The target is the nucleoid-associated protein DFP99_1214 from Weissella soli.

Target sequence: MFGGNNMQQMMKQVQKIQKEMETEQEKIEATDYIGSAPQDLVRATVAGDRSLKDLQIKPEIVDPDDVENLQDMIIIAVNEALKQVDDDTKQRLGKYTGQLGL

Starting minibinder: SFEELEERVKKIRDIVMEEYREDGKASKEEAIELFRKIAKLLFKIYNRDGGEKISDEEIDYYTYLFTGIINDYEFDN

Structure prediction before any mutation:
Amino acid sequence: MFGGNNMQQMMKQVQKIQKEMETEQEKIEATDYIGSAPQDLVRATVAGDRSLKDLQIKPEIVDPDDVENLQDMIIIAVNEALKQVDDDTKQRLGKYTGQLGL
Amino acid sequence: SFEELEERVKKIRDIVMEEYREDGKASKEEAIELFRKIAKLLFKIYNRDGGEKISDEEIDYYTYLFTGIINDYEFDN
């Protein structure tokens, strides 16, 4: 009904959302995500900034005559953890499209 | 998908243009800045191809297109 300053008010709302998203991203980056290979033989811990922080490997998968299997299990665990980072980021930041009317 | 992204960019244009047309004190520069900021936020939310992010060049391209739209509006009004 009354115009005037609506653009400035929307800019302030966008800036508020920007700050909220930055804070949420920081929380995500501080969160640990755990991926596992089958039977929990390898467990990878990845932070929300996608850095690998830890690998826990059960001794029964460590076979010098089958290094390829160990490599495969590590890849599975790490990729699972990275997928969880991506999924959680999309979920936690996706709500802001609604706040923008998008 | 590119189709989904294009649809959301169109929504940003519509929202900002509506506010610009209705706000008698808004400048073209304010509208362009608002468009750019909203586009940046949207692009942070959406990943492409396994986590690839939309580049600053793509944001610049969409901002350039929006600038053309608002310039056409001002010429006609």

All structures and binding outcomes here were computed rather than measured.

For the binder mutant Asp23→Gln/Leu34→Ile/Lys37→Leu/Ile38→Phe, predicted binding was far lower than for the starting sequence, which remained the working design. The binder's loop residue Asp23 had hydrogen-bonded to the backbone of target Asn6 and Met7, while Leu34, Lys37 and Ile38 in helix 2 together covered target Met7, Met10, Met11 and Val14. The mutant could not be placed reliably, so the cause was unclear.

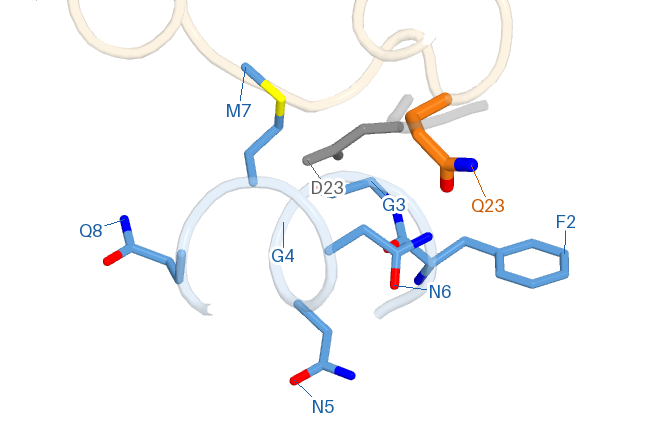
Asp23→Gln near target Asn5, Asn6 and Met7, with the old side chain gray, the new one orange and target residues blue. Throughout, dashed lines are the polar contacts of just the one model drawn; the description keeps to bonds found in a majority of the models.

The prediction for Leu41→Ile/Ile45→Leu/Arg48→Lys was essentially unchanged binding. In helix 2, Ile41 added target Val14 and Leu100 to its contacts and Leu45 added target Thr97, but binder Tyr46 lost that same threonine, and Lys48 only grazed the surface. The substitutions were not kept.

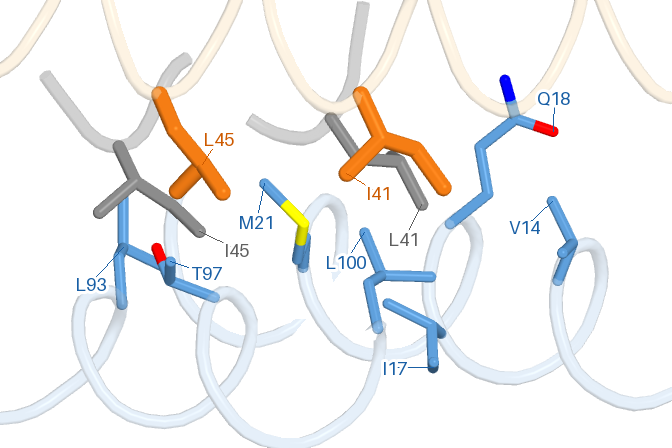
Leu41→Ile and Ile45→Leu beside target Met21, Leu93, Thr97 and Leu100.

With Glu22→Lys/Lys25→Gly/Leu41→Ile/Asp72→Tyr, modelled binding held, and the working design stayed. Ile41 again reached target Leu100, while the other three positions had no firm contact before or after.

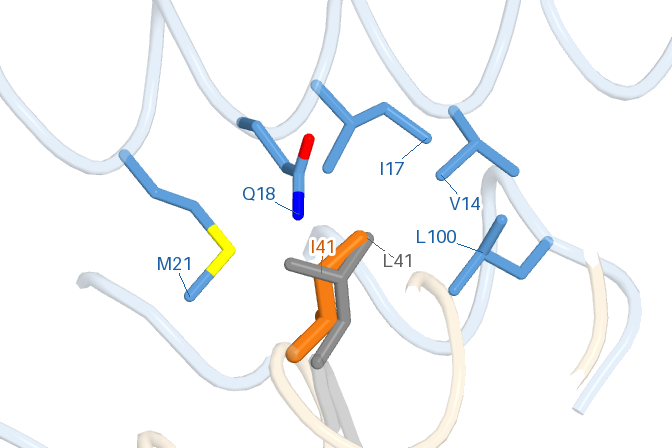
Leu41→Ile among target Ile17, Gln18, Met21 and Leu100.

Under Lys11→Asn/Ile12→Leu/Asp23→Leu/Glu30→Asp, predicted affinity fell sharply, and no dependable complex emerged. Lys11 and Ile12 in helix 1 had rested against target Leu102, and Glu30 had hydrogen-bonded to target Gln8. A leucine side chain at 23 cannot accept hydrogen bonds from the target backbone, which may have contributed.

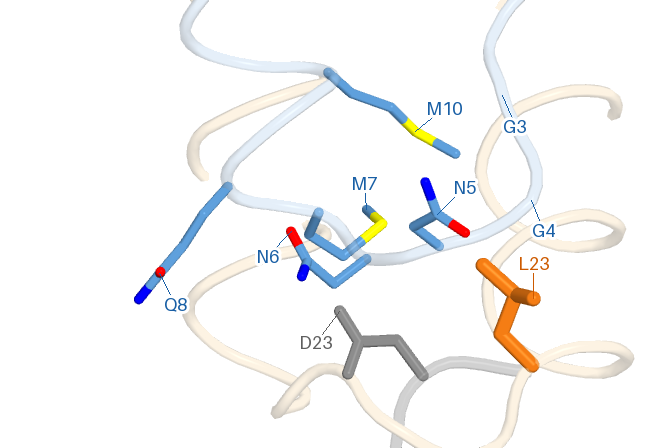
Asp23→Leu beside target Asn5, Asn6 and Met7.

The Glu19→Gly/Asp23→Tyr/Gly24→Pro mutant seemed, in the model, to bind much less strongly than the working design. Glycine gave up most of Glu19's packing against target Met10. Tyr23 leaned on target Asn6 without aspartate's hydrogen bonds, and Pro24 made no lasting contact. Both sets of lost contacts plausibly loosened the hold near the target's N-terminus.

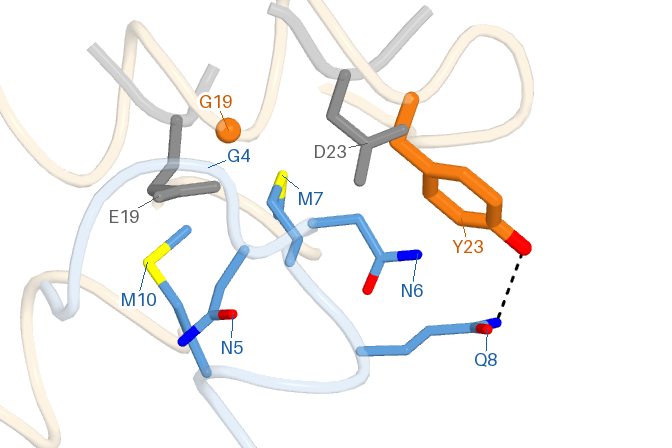
Asp23→Tyr and Glu19→Gly near target Asn6, Met7 and Met10.

For Glu33→His/Leu41→Val/Leu42→Asn, computed binding was far lower, with no trustworthy placement on the target. Glu33 had touched target Met11, Leu41 had lain against target Ile17, Gln18 and Met21, and Leu42 had met target Leu102. Shortening one leucine and making the other polar probably weakened helix 2's hydrophobic face.

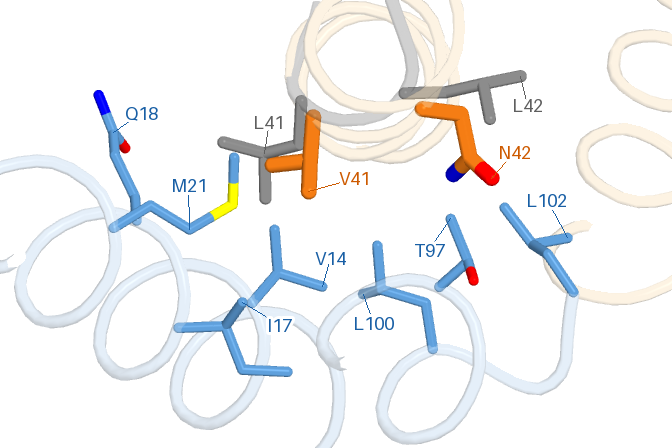
Leu41→Val and Leu42→Asn overlaid on the working design's pose, near target Met21 and Leu102.

The call on Glu19→Val/Asp23→Asn/Leu41→Phe was greatly weakened predicted binding. Val19 shifted from target Met10 to Asn6 and Met7, and Asn23 traded the backbone hydrogen bonds for one to target Asn5. The larger Phe41 reached target Tyr96, Thr97 and Leu100, but binder Leu34 lost target Val14. The new contacts apparently could not replace the old.

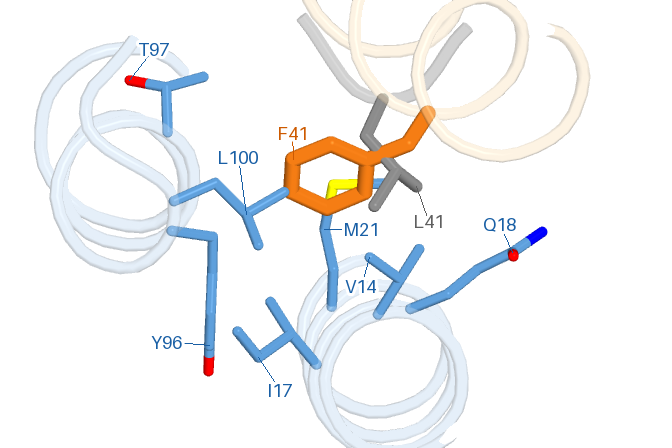
Leu41→Phe among target Met21, Tyr96, Thr97 and Leu100.

With Ile12→Ala/Glu19→Gln/Glu33→Asp/Leu41→Ile, predicted binding improved, and this mutant became the working design. The smaller Ala12 and Asp33 still touched target Leu102 and Met11, respectively. Gln19 kept target Met10 and hydrogen-bonded to the backbone of target Gly4, perhaps because its amide can donate a bond where glutamate cannot. Ile41 exchanged target Ile17 for Leu100. Elsewhere, binder Glu4 formed a salt bridge with target Lys90, and binder Lys44 settled against target Met21 and Leu93. No single substitution could be credited, and Ile41 had already appeared twice without a gain.

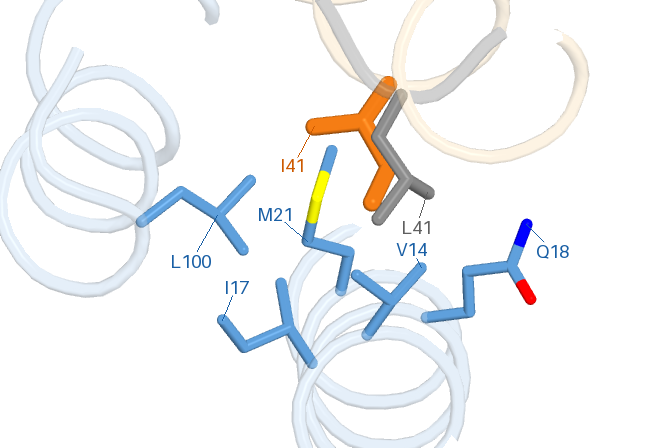
Leu41→Ile beside target Ile17, Gln18, Met21 and Leu100.

Under Asp23→Glu/Leu34→Pro/Tyr46→Val, computed affinity dropped steeply, leaving no credible bound arrangement. Proline likely disturbed helix 2 where Leu34 had met three target methionines and a valine. Valine also could not reproduce Tyr46's hydrogen bond to target Thr97.

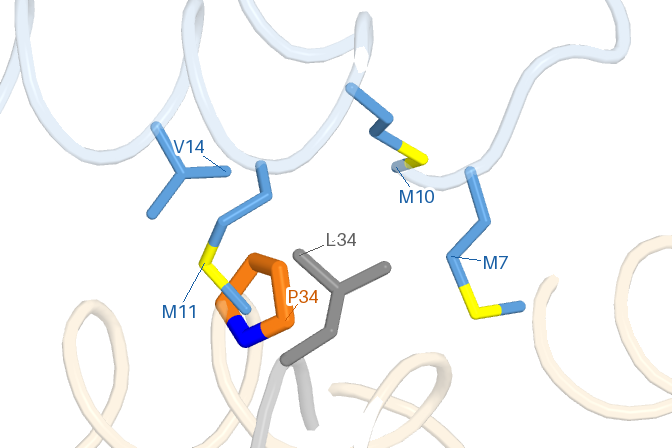
Leu34→Pro overlaid on the working design's pose, facing target Met7, Met10, Met11 and Val14.

The Gly24→Ser/Ile45→Leu/Asp49→Met mutant was predicted to bind about as strongly as the working design and was set aside. Met49 reached target Lys90, Leu93 and Gly94, where aspartate had made no stable contact, and Leu45 swapped target Leu93 for Tyr96. Losses, including binder Glu4's salt bridge, may have offset the added packing.

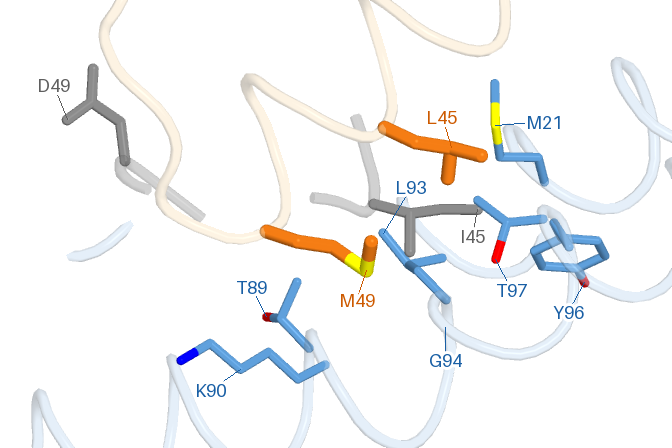
Ile45→Leu and Asp49→Met near target Met21, Lys90, Leu93 and Tyr96.

For Ala12→Leu/Gln19→Tyr/Glu30→Val/Ile45→Gln, expected binding was much lower. Tyr19 lost the bond to target Gly4 and spread across target Met10, Met11 and Val14, while polar Gln45 left target Met21. The binder shifted, possibly to fit the aromatic ring, and its Asp23 and Ala26 lost their hold on target Met7.

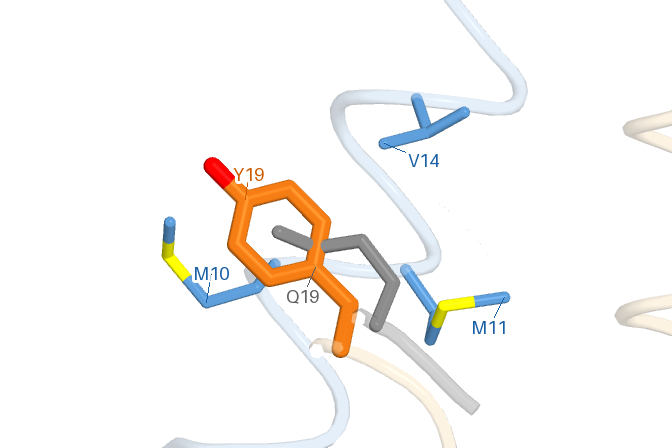
Gln19→Tyr against target Met10, Met11 and Val14, with the old binder overlaid on the new pose.

The prediction for Ile15→Leu/Glu30→Phe/Ala31→Leu/Leu34→Gln was severely weakened binding. Phe30 and Leu31 both packed against target Met7, but Gln34 kept only target Met11 of leucine's partners, and binder Gln19 and Asp23 lost their bonds to the target backbone. A polar amide probably suited this greasy patch poorly.

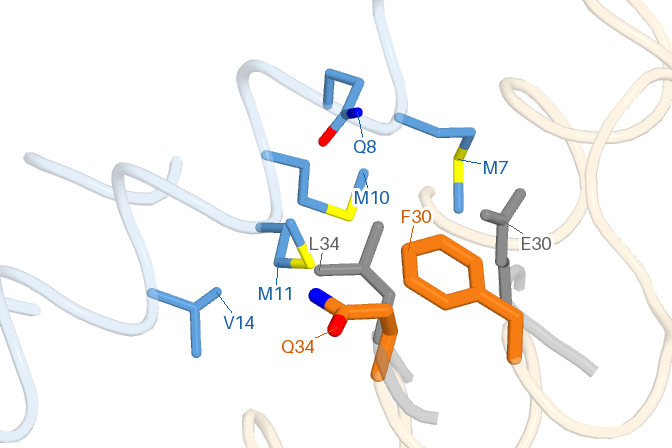
Leu34→Gln and Glu30→Phe beside target Met7, Met10, Met11 and Val14.

With Ala12→Phe/Ile15→Tyr/Ala31→Leu/Leu34→Ala, modelled binding worsened greatly, and the binder's position was uncertain. Alanine removed most of the side chain that had served the target's methionine patch. The aromatic rings may also have crowded target Leu102 and Met10, the former partners of Ala12 and Ile15.

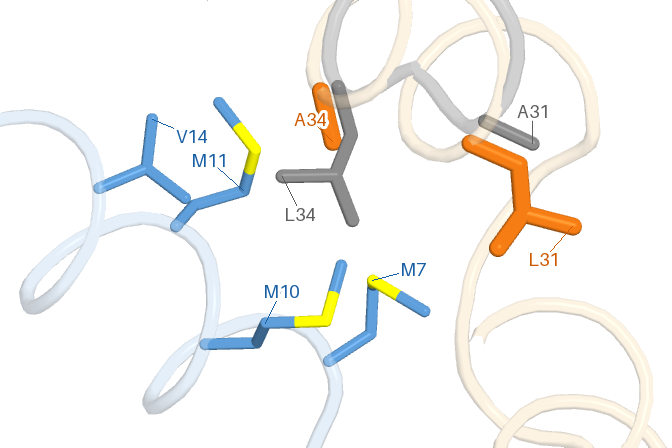
Leu34→Ala and Ala31→Leu near target Met7, Met10, Met11 and Val14.

Under Glu22→Arg/Lys37→Leu/Lys53→Ile/Thr63→Val, predicted affinity hardly moved, so the working design stood. Leu37 left target Met11 for Val14, Gln15 and Gln18, and the loop's Ile53 met target Arg50, while Arg22 and Val63 had no steady partner. Binder Gln19's bond to target Gly4 was among the losses that may have balanced these gains.

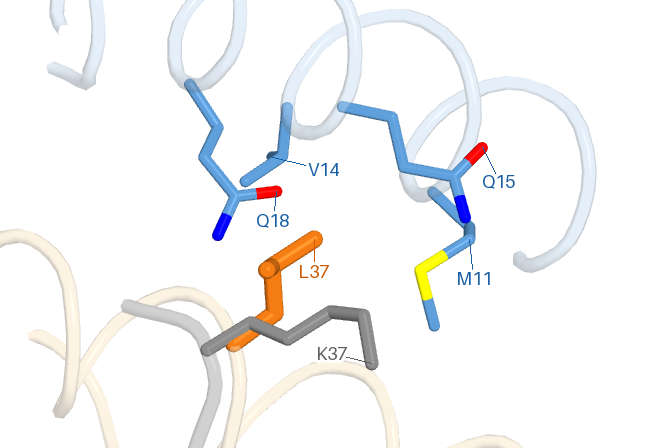
Lys37→Leu beside target Met11, Val14, Gln15 and Gln18.

The Lys37→Leu/Arg48→Ser/Asp49→Met mutant appeared, by prediction, to bind more strongly and became the working design. Leu37 moved from target Met11 to Val14 and Gln15. Two previously unengaged positions in helix 2 joined in: Ser48 hydrogen-bonded to target Gln25 and, through its own backbone, to target Arg50, while Met49 lay against target Lys90. Binder Arg8 also gained target Thr97 and Leu102, and binder Lys11 bonded to the backbone of target Gly101, although Glu4's salt bridge and Gln19's bond to target Gly4 disappeared. Leu37 and Met49 had each appeared in a neutral mutant, so the gain may have come from Ser48 or from the combination.

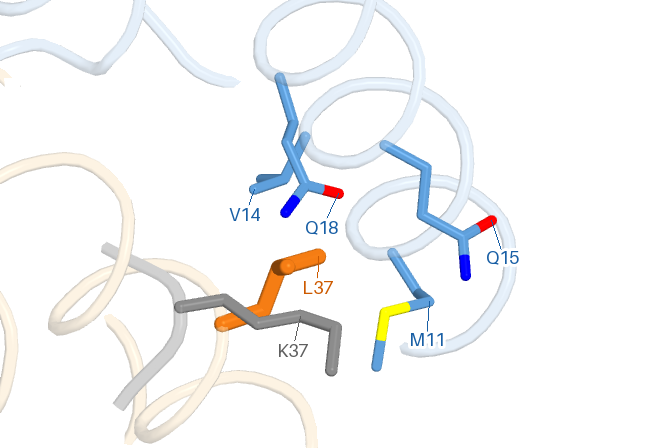
Lys37→Leu with target Met11, Val14, Gln15 and Gln18.

For Glu30→Ser/Ile41→Val/Leu42→Lys, predicted binding was far lower, and no reliable complex was found. Glu30 had hydrogen-bonded to target Gln8, and Ile41 had spanned target Gln18, Met21 and Leu100. Shorter side chains may have fallen short of those partners, while lysine put a charge where Leu42 had met target Leu102.

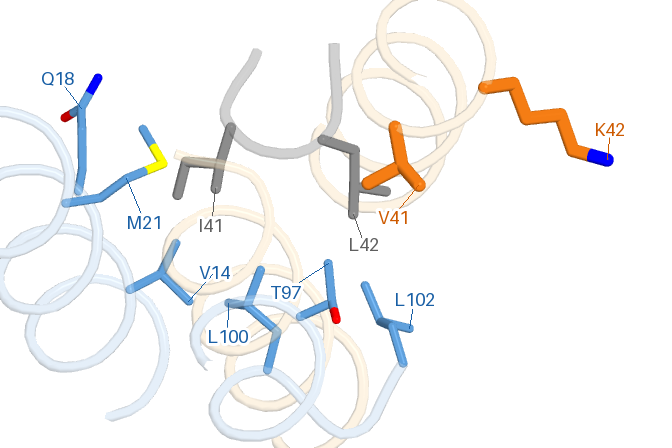
Ile41→Val and Leu42→Lys overlaid on the working design's pose, near target Met21, Leu100 and Leu102.

The computed verdict on Gln19→His/Leu42→Thr/Lys44→Tyr was much weaker binding. His19 kept target Met10 but lost Asn6 and Met7, and Tyr44 kept target Met21 without lysine's salt bridge to target Glu22. Thr42 only brushed target Leu102, which binder Arg8 and Ala12 also released, suggesting a looser grip on the target's C-terminus.

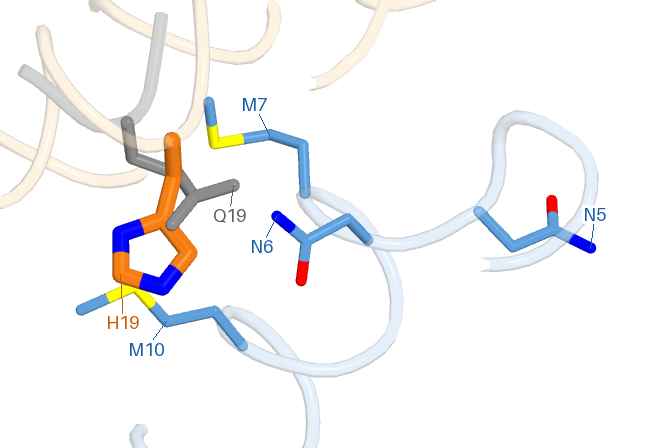
Gln19→His near target Asn5, Asn6, Met7 and Met10.

The best design overall carried Ile12→Ala/Glu19→Gln/Glu33→Asp/Lys37→Leu/Leu41→Ile/Arg48→Ser/Asp49→Met and was predicted to bind far better than the start, with a confidently modelled interface.

Final sequence: SFEELEERVKKARDIVMEQYREDGKASKEEAIDLFRLIAKILFKIYNSMGGEKISDEEIDYYTYLFTGIINDYEFDN

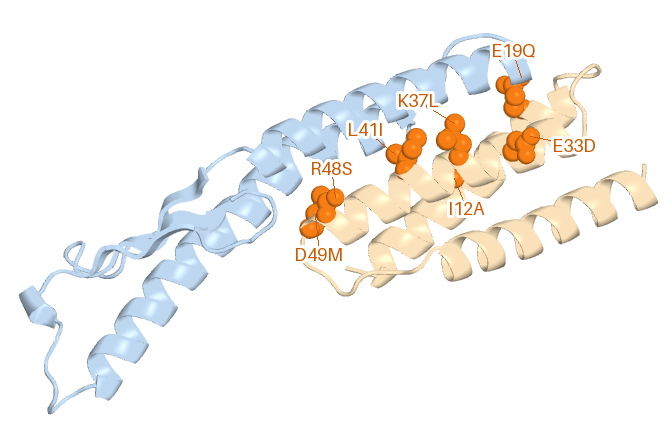
The final complex, with the target pale blue, the binder pale orange and the substituted side chains as orange spheres.

Against this target, the predictions favored an aliphatic face on binder helix 2: Leu34 on the target's methionine patch, Leu37 and Ile38 on target Val14, leucine or isoleucine at 41 and 45 on target Met21, and Leu42 joining Arg8, Lys11 and Ala12 around target Leu102. Around that face they favored polar residues, with Asp23 bonding to the backbone of target Met7, Gln19 against target Met10, Glu30 at target Gln8 and Lys44 at target Glu22. Ser48 and Met49 extended the interface to target Gln25, Arg50 and Lys90.

The predictions argued against replacing binder Asp23 or Leu34, putting a polar or charged residue at 42, or using valine or phenylalanine at 41. Every such mutant fared far worse, though each carried other substitutions too. Extra hydrophobic contacts did not rescue mutants that had lost the binder's hydrogen bond to the backbone of target Met7.